Biochemist: A tryptophan in a loop stands out at this site on our target, a glyoxalase from Actinomycetes. The binder is a nanobody, numbered sequentially along its chain.

The target sequence is: MEISHLQKLTIPVADQDKAKAFYVDTLGFEVRNDTPLPMGNNARWIEVAPAGGQASFVLCNWMPDAPHVVNVMLQTKNTDADVESLRQAGLTVDDPMQTPWGKQATFSDPDGNTFVLTDGAS

The starting nanobody is: QVQLVESGGGLVQAGGSLRLSCAASGFLQGALMMAWYRQAPGKEREWVAAILLSGDEIKYADSVKGRFTISRDNAKNTVYLQMNSLKPEDTAVYYCYVLAGRMYWGQGTQVTVSA

The predicted pose of the binder on its target:
């Protein structure tokens, strides 16, 4: 096997513009691609990622029966600071919990996909 | 949809033992982490033992190392905390925790260790 890295993860979303705004404006991800697809319903290839991140997220509106993604783990420098930023952006976020692998918090995107913030060593 | 129910708490004299159990109703296969937390009066809730679902990584807080053992039985959707050589400072409400798409908490079980 010669797999070298995770290239892309598809994220099922209903409204691509609303999802893009969440990932870019709330999470601070950069846009790596946003181009129309020739398949109707105004579908676009929207690809976002943390700055400097190798893997990217594709926000897909053409997977209506796909289950939500769960437990996408995101490394951060400061979980407490990120939770405060998410709360200021209007998200309901439970208090972070200290674990032996770093302080962790969870949040959902507008479509119900779930993420774990951790500031521990990876 | 997942409910966690702790049992096995109670009053014990210093040096004694208790075994806590946490049964998951509707527990999802693929939980990332399971843990026991405790909260003493006037203190913040703190982890005491944690186990990653990825296999064999188990961690204990320094205050309980060598005295507490976390384990699980996947067939029963149950996590355990064996508490030996109990001390009065172990007195707390003990909470079961599961990370499985969300943070799930039990309602807590009281452990009281008398001198």
């Amino acid at each position: 096997m010669e797999i070298s890295h995770l290239q892309k993860l598809t994220i099922p979303v209903a409204d691509q513009d609303k999802a893009k705004a969440f990932y870019v404006d709330t999470l601070g991800f950069e846009v790596r691609n946003d181009t129309p697809l020739p398949m109707g319903n105004n579908a676009r290839w929207i690809e976002v990622a943390p700055a400097g991140g190798q893997a990217s997220f594709v926000l897909c509106n053409w997977m209506p029966d796909a289950p939500h993604v769960v437990n996408v783990m995101l490394q951060t420098k400061n979980t407490d600071a990120d939770v405060e930023s998410l709360r200021q952006a209007g998200l309901t976020v439970d208090d972070p919990m200290q674990t032996p692998w770093g302080k962790q918090a969870t949040f959902s995107d507008p479509d119900g996909n779930t993420f774990v913030l951790t500031d521990g060593a990876s | 949809q997942v409910q966690l129910v702790e049992s096995g708490g109670g009053l014990v004299q210093a040096g004694g033992s208790l075994r806590l159990s946490c049964a998951a109703s509707g527990f999802l296969q693929g939980a990332l982490m399971m843990a026991w937390y405790r909260q003493a009066p006037g203190k913040e809730r703190e982890w005491v033992a944690a186990i990653l679902l990825s296999g064999d990584e188990i961690k204990y807080a320094d205050s309980v190392k060598g005295r507490f053992t976390i384990s699980r039985d996947n067939a029963k959707n149950t996590v355990y905390l064996q508490m030996n050589s109990l001390k009065p400072e172990d007195t707390a409400v003990y909470y079961c925790y599961v990370l499985a798409g969300r943070m799930y908490w039990g309602q807590g079980t009281q452990v009281t260790v008398s001198a």

How do they meet?

Structural biologist: The structures all come from a model, and the effects on binding are predicted from them, not measured. That tryptophan, target Trp101, lies against binder Met33, Ala50, Leu52, Glu57 and Lys59. The binder's framework residues Tyr37, Trp47 and Trp105 cover the target stretch from Met97 to Pro100. Binder Leu32 and Gly101 meet target Asn71, while binder Leu99 and Met103 reach the target's strands.

Biochemist: What happens with Leu99Phe, Arg102Thr and Met103Tyr in the binder's CDR3?

Structural biologist: A large predicted loss. In the starting design, our reference, Leu99 rests on target Val116, Met103 lies against target Met97, Ala105 and Thr106, and Arg102 grazes target Asn71. The variant cannot be placed reliably, so its contacts are unknown. The aromatic rings may be too bulky, but no mutation can be singled out.

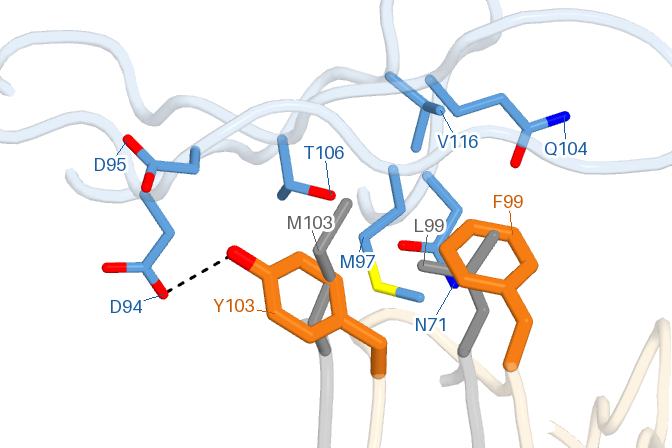
Binder Met103Tyr and Leu99Phe near target Met97, Thr106 and Val116, with old side chains gray, new ones orange and target residues blue. Here and below, any dashes link polar atoms that lie close in one sampled model; the text follows the consensus of the predictions, so the two can differ.

Biochemist: And Gly101Leu with Met103Ile, in the same loop?

Structural biologist: The predicted effect is negative. The Gly101 backbone hydrogen-bonds to target Asn71 and Thr114 in the reference, and again the variant has no trustworthy placement. Leucine restricts the backbone more than glycine, and branched isoleucine adapts less readily than methionine, so either could disturb the fit.

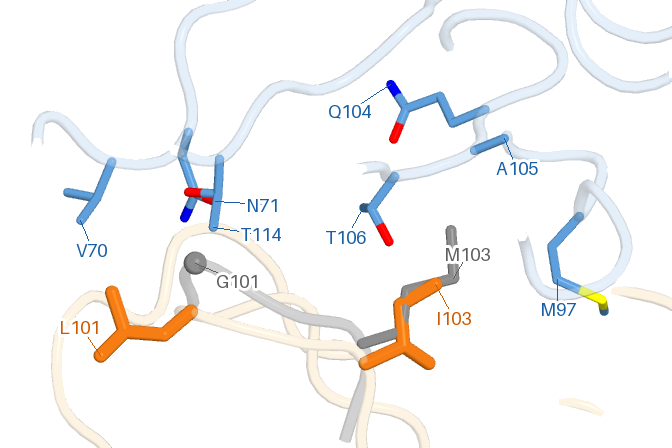
Binder Met103Ile and Gly101Leu with target Asn71, Met97, Thr106 and Thr114.

Biochemist: What about Leu52Lys alone, in CDR2?

Structural biologist: A predicted gain, and this variant becomes the reference. Both side chains lie against target Trp101. Lysine keeps a hydrocarbon stretch for packing and adds a positive charge, which can interact favorably with an aromatic ring. That explanation is an inference, since the contact partner is unchanged.

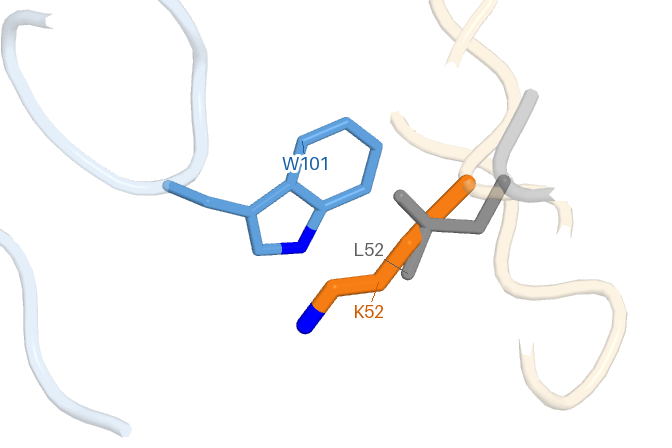
Binder Leu52Lys beside target Trp101.

Biochemist: How do Gln29Glu, Lys52Asn and Ala100Arg fare, one in each CDR?

Structural biologist: That variant is less likely to bind, by the model. Position 29 has no lasting target contact either way, and position 100 only brushes target Asn71. Asn52 still meets target Trp101, but it is shorter than lysine and uncharged, which may contribute.

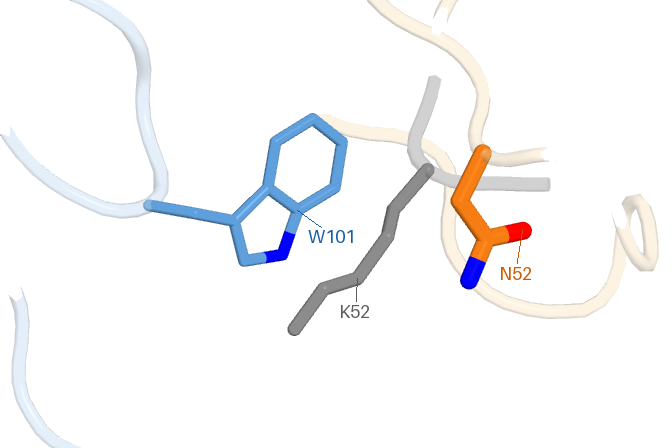
Binder Lys52Asn beside target Trp101.

Biochemist: And Lys52Ile by itself?

Structural biologist: A predicted loss, so lysine stays. Isoleucine also sits against target Trp101. With both leucine and isoleucine behind lysine, hydrophobicity alone seems not to be what this spot rewards; reach, flexibility or charge may matter more.

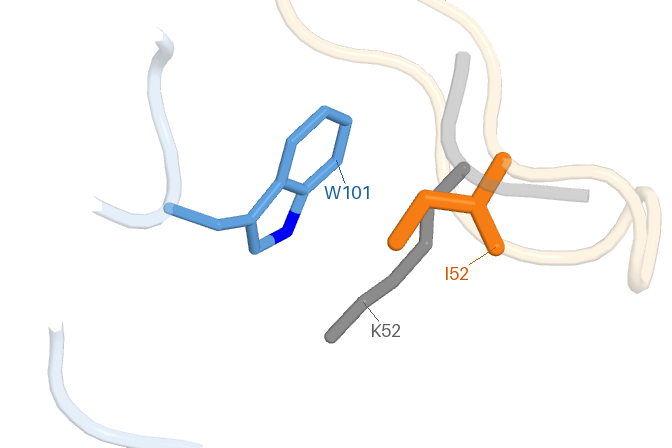
Binder Lys52Ile beside target Trp101.

Biochemist: What do Gly30Asp, Ile51Thr and Tyr97Glu do across the three CDRs?

Structural biologist: The predicted effect is about neutral, and the reference stands. Position 30 keeps its backbone hydrogen bond to target Asn71, position 51 still skims target Trp101, and position 97 loses a faint contact with target Met97. Elsewhere, binder Arg45 reaches that methionine, binder Arg102 forms a salt bridge with target Asp94, and binder Met103 trades target Ala105 for Gln104. New contacts need not bring a net benefit.

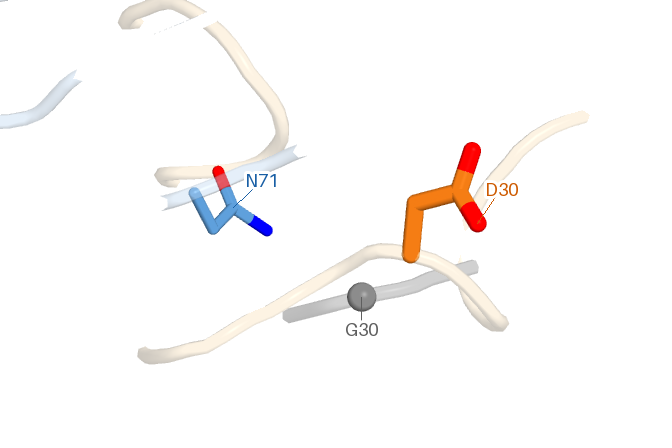
Binder Gly30Asp with target Asn71.

Biochemist: How about Ile51Val in CDR2 with Leu99Gln in CDR3?

Structural biologist: The pair gives a predicted loss. Position 51 stays at the edge of target Trp101. In this reference Leu99 only lightly meets target Gln104, Thr106 and Val116, as does glutamine, so the contacts don't explain the result. A polar amide may be a poorer neighbor for that valine.

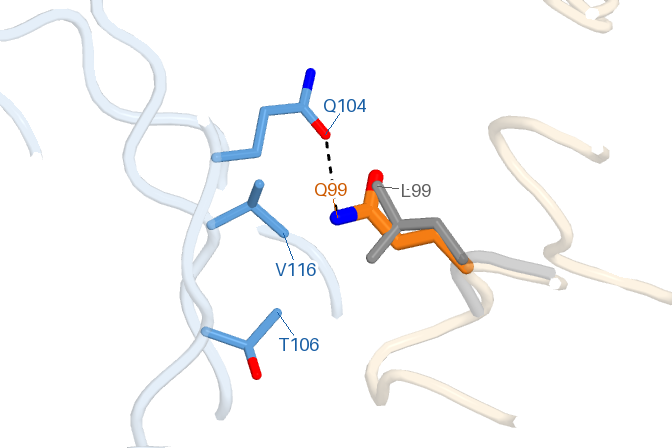
Binder Leu99Gln with target Gln104, Thr106 and Val116.

Biochemist: What if CDR2 takes Lys52Met and Glu57Met?

Structural biologist: Binding becomes less likely, by the model. Met52 still lies against target Trp101, but Met57 gives up both the packing and the hydrogen bond that glutamate makes with it. A carboxylate is a good partner for an indole NH, and methionine is a poor substitute. Lysine's charge goes too, so the cost may be shared.

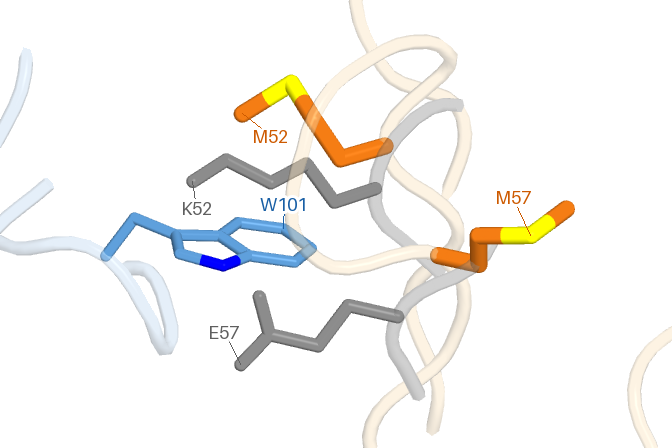
Binder Lys52Met and Glu57Met with target Trp101.

Biochemist: And Arg102Lys in CDR3?

Structural biologist: Essentially no predicted change, so arginine stays. Both residues are long and positive, and both merely graze target Thr106, so little seems to depend on the difference.

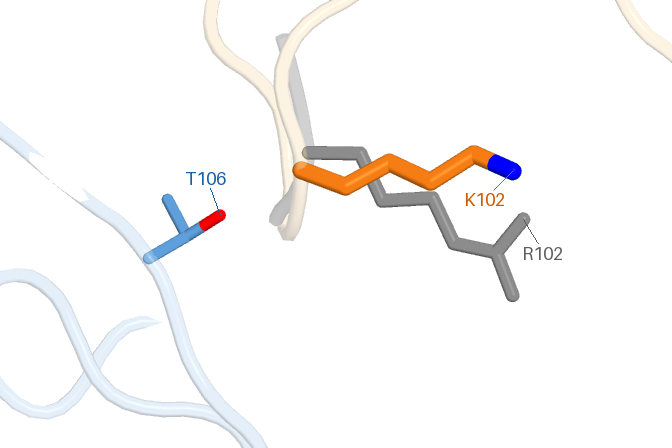
Binder Arg102Lys near target Thr106.

Biochemist: What comes of replacing two loop glycines, with Gly30Ser and Gly101Gln?

Structural biologist: The variant is about as likely to bind as the reference, by the model, and isn't kept. Ser30 preserves the backbone hydrogen bond to target Asn71. Gln101 loses its own and sits loosely by target Val70, Asn71, Thr106 and Thr114. Binder Arg102 gains a salt bridge to target Asp94, which might compensate.

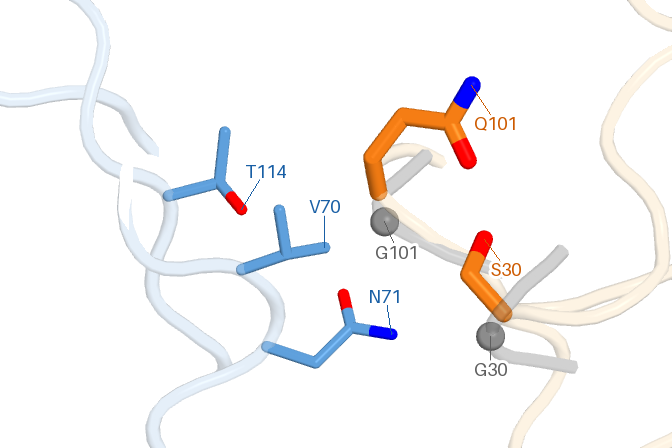
Binder Gly101Gln and Gly30Ser with target Val70, Asn71 and Thr114.

Biochemist: How does Gly30Asn do with Lys52Asn?

Structural biologist: Here the predicted effect is negative. The backbone bond from position 30 to target Asn71 survives, as does the packing of position 52 against target Trp101. Since other replacements at 30 appear tolerated, losing lysine is the likelier cause, though this pair doesn't isolate it.

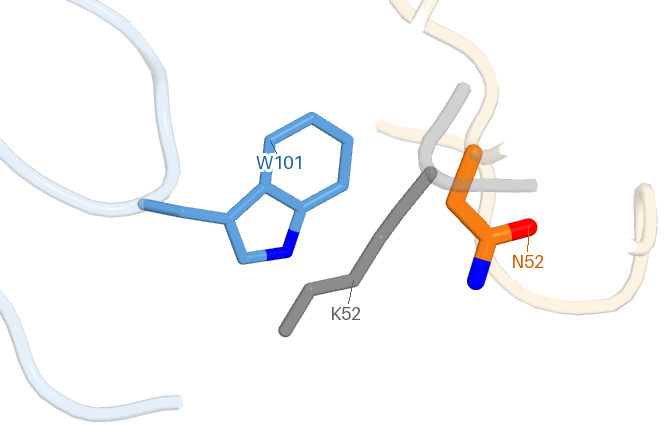
Binder Lys52Asn next to target Trp101.

Biochemist: And Ala100Gln with Arg102Leu in CDR3?

Structural biologist: A predicted loss. Before and after, position 100 has only a glancing contact with target Asn71, and position 102 with target Thr106, so the contacts offer no explanation. Removing a positive charge within reach of target Asp94 is one possibility.

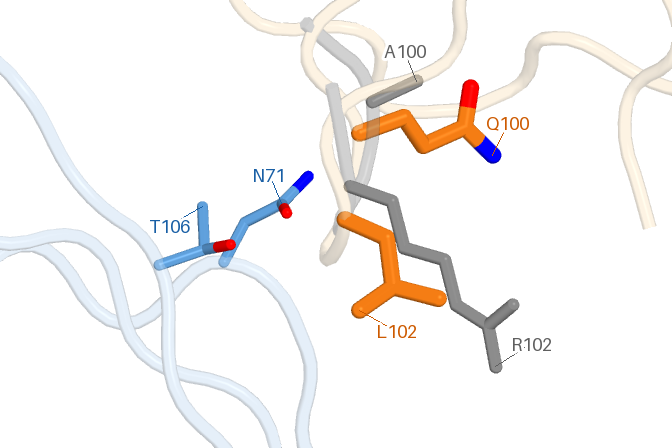
Binder Arg102Leu and Ala100Gln with target Asn71 and Thr106.

Biochemist: What about Leu32Gln and Met33Phe in CDR1, together with Lys52Val?

Structural biologist: That variant is far less likely to bind, by the model. In the reference, Leu32 nestles against target Asn71 and Met73, Met33 against target Thr99 and Trp101, and Lys52 against the same tryptophan. No dependable arrangement emerges for the variant. Making one packing residue polar, another bulkier and the third shorter may disrupt both patches at once.

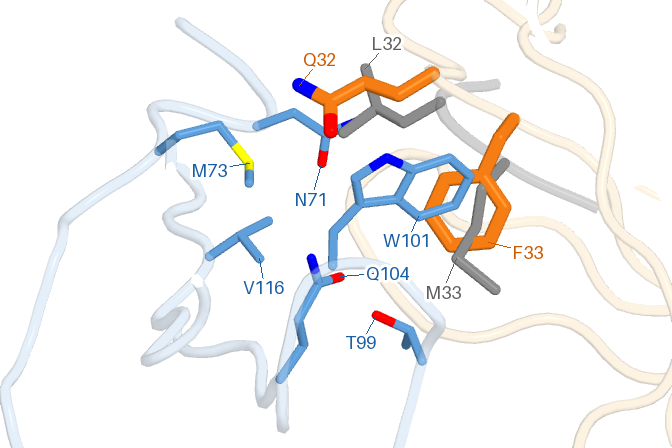
Binder Met33Phe and Leu32Gln with target Asn71, Met73, Thr99 and Trp101.

Biochemist: What about Met33Gln, Ser54Gly and Ala100Asn?

Structural biologist: The predicted effect is positive, and all three enter the reference. Gln33 gives up methionine's contact with target Thr99, stays against target Trp101 and adds a hydrogen bond to target Gln104. Asn100 hydrogen-bonds to target Asn71, which alanine hardly reaches. Position 54, in CDR2, has no stable target contact either way. Amides both donate and accept hydrogen bonds, so pairing them with the target's amides plausibly helps, but the credit can't be divided.

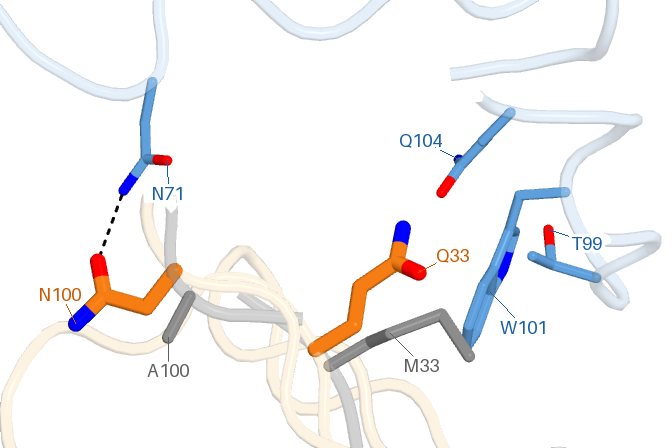
Binder Met33Gln and Ala100Asn with target Asn71, Thr99, Trp101 and Gln104.

Biochemist: And Met34Leu in CDR1 with Leu53Val in CDR2?

Structural biologist: A predicted gain, so both are carried forward. Neither position holds a contact with the target before or after, although binder Arg102 picks up the salt bridge to target Asp94. The effect may be indirect, through how the loops sit.

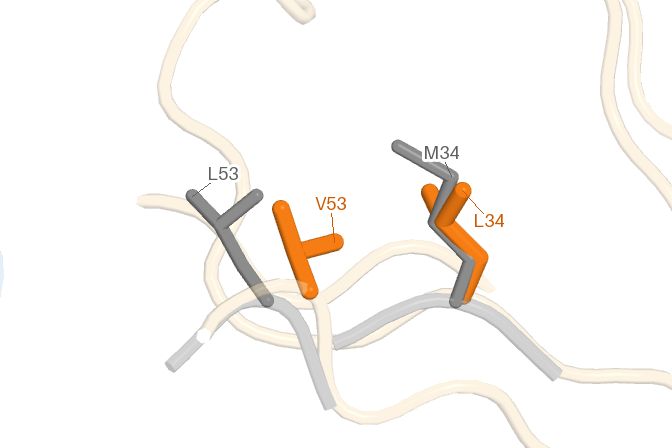
Binder mutations Met34Leu and Leu53Val.

Biochemist: What does Arg102Lys do in this reference?

Structural biologist: The predicted effect is again roughly neutral, and arginine remains. Lysine loses the salt bridge to target Asp94 and just brushes target Thr106. That suggests the bridge itself is worth little, at least while a positive charge is retained.

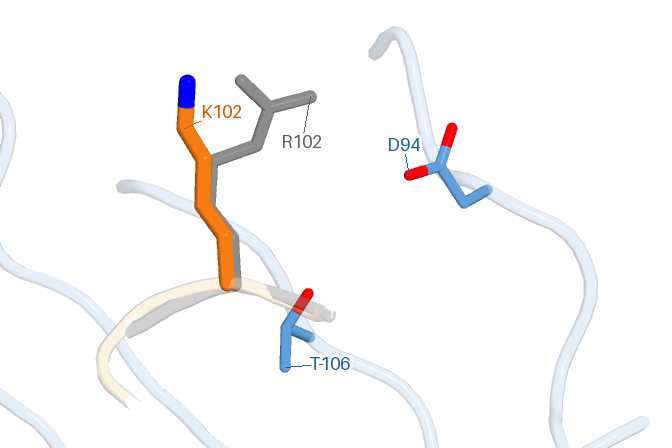
Binder Arg102Lys with target Asp94 and Thr106.

Biochemist: How do Gly30Asn in CDR1 and Gly55Thr in CDR2 fare?

Structural biologist: They make binding more likely, by the model, and give a new reference. Position 30 loses its faint contact with target Asn71, position 55 has no persistent contact either way, and binder Arg102 loses its bridge to target Asp94. None of that explains the outcome. Replacing glycines may limit loop flexibility, but that is conjecture.

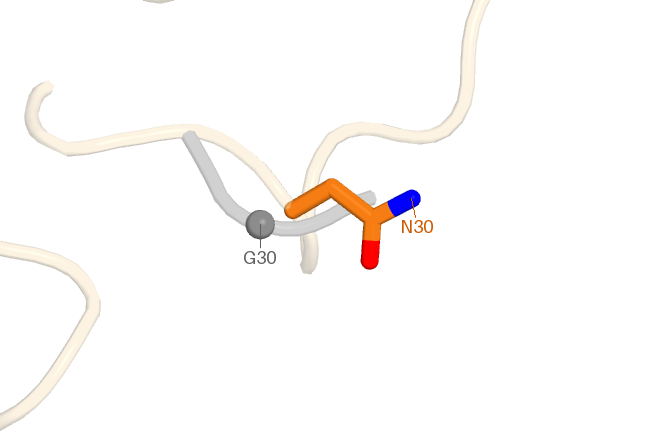
Binder mutation Gly30Asn.

Biochemist: And Gly101Asp alone, in CDR3?

Structural biologist: It brings a predicted loss. The backbone hydrogen bond to target Asn71 goes, leaving aspartate loosely beside target Asn71, Thr106 and Thr114, although binder Met103 gains packing with target Gln104 and Ala105. The earlier glutamine variant loses the same bond without a net cost, so aspartate's charge or the different surrounding sequence may matter.

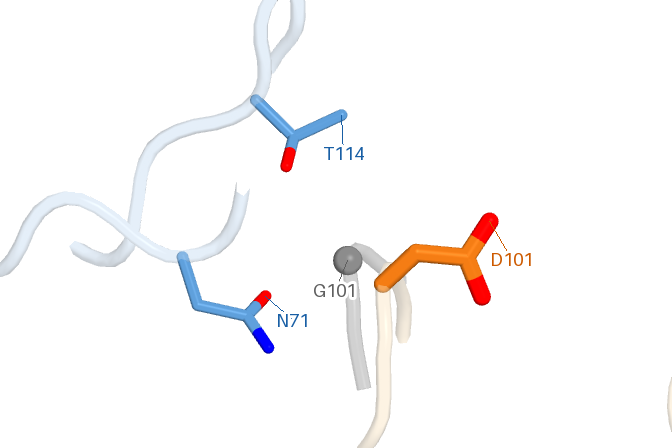
Binder Gly101Asp with target Asn71 and Thr114.

Biochemist: What does Leu32Ser do in CDR1?

Structural biologist: The predicted effect is strongly negative. Leucine fits against target Asn71 and Met73, whereas serine scarcely reaches the asparagine and loses the methionine. Binder Trp47 also loses its packing with target Gln98. This single mutation suggests the spot needs nonpolar bulk, which fits the large predicted loss in the variant containing Leu32Gln.

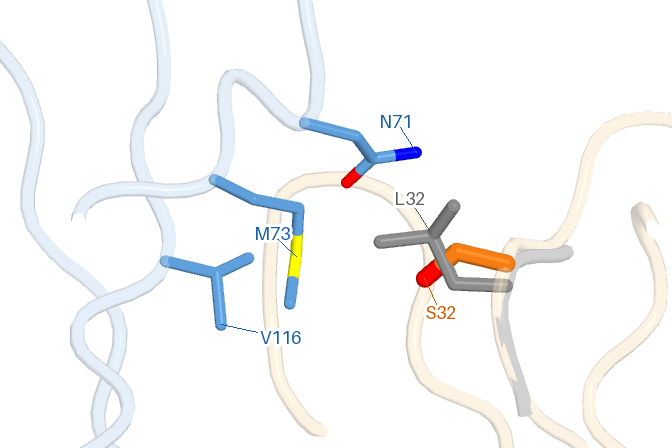
Binder Leu32Ser with target Asn71, Met73 and Val116.

Biochemist: Which design comes out best overall?

Structural biologist: The reference carrying Gly30Asn, Met33Gln, Met34Leu, Leu52Lys, Leu53Val, Ser54Gly, Gly55Thr and Ala100Asn. It shows a large predicted gain over the start, and its interface is modelled with confidence.

Its sequence is: QVQLVESGGGLVQAGGSLRLSCAASGFLQNALQLAWYRQAPGKEREWVAAIKVGTDEIKYADSVKGRFTISRDNAKNTVYLQMNSLKPEDTAVYYCYVLNGRMYWGQGTQVTVSA

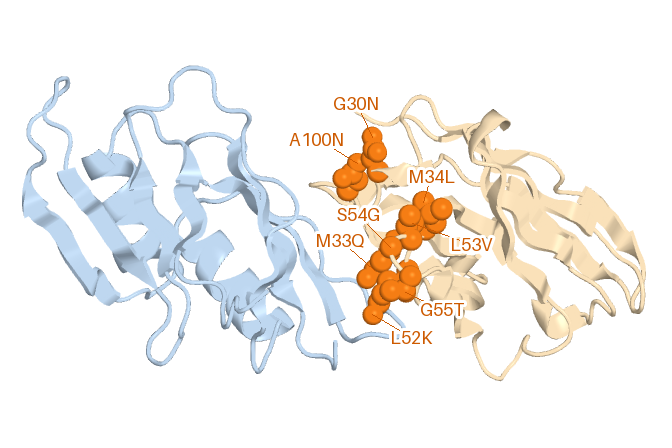
The whole final complex, with the target pale blue, the binder pale orange and side chains that differ from the start as orange spheres.

Biochemist: So what does this target want from a binder?

Structural biologist: The predictions favor surrounding target Trp101 with both packing and polar groups: binder Lys52, a hydrogen-bonding Glu57, and Ala50 and Lys59 alongside. They favor leucine at binder position 32 against target Asn71 and Met73, and, with less certain individual credit, amides at binder 33 and 100 to bond with target Gln104 and Asn71.

The binder's aromatic Tyr37, Trp47 and Trp105 cover target Met97 through Pro100, though no variant tests them. In CDR3, the favored design keeps Leu99 on target Val116, Gly101 bonded to target Asn71 and Met103 on target Asp94 and Met97, while either arginine or lysine serves at 102. Loop residues that don't touch the target can matter too.

The clearest things to avoid in the binder, by these predictions, are a small polar residue at 32, leucine or isoleucine at 52, and aspartate at 101. Combined mutations also caution against removing Glu57 or putting aromatic rings at 99 and 103.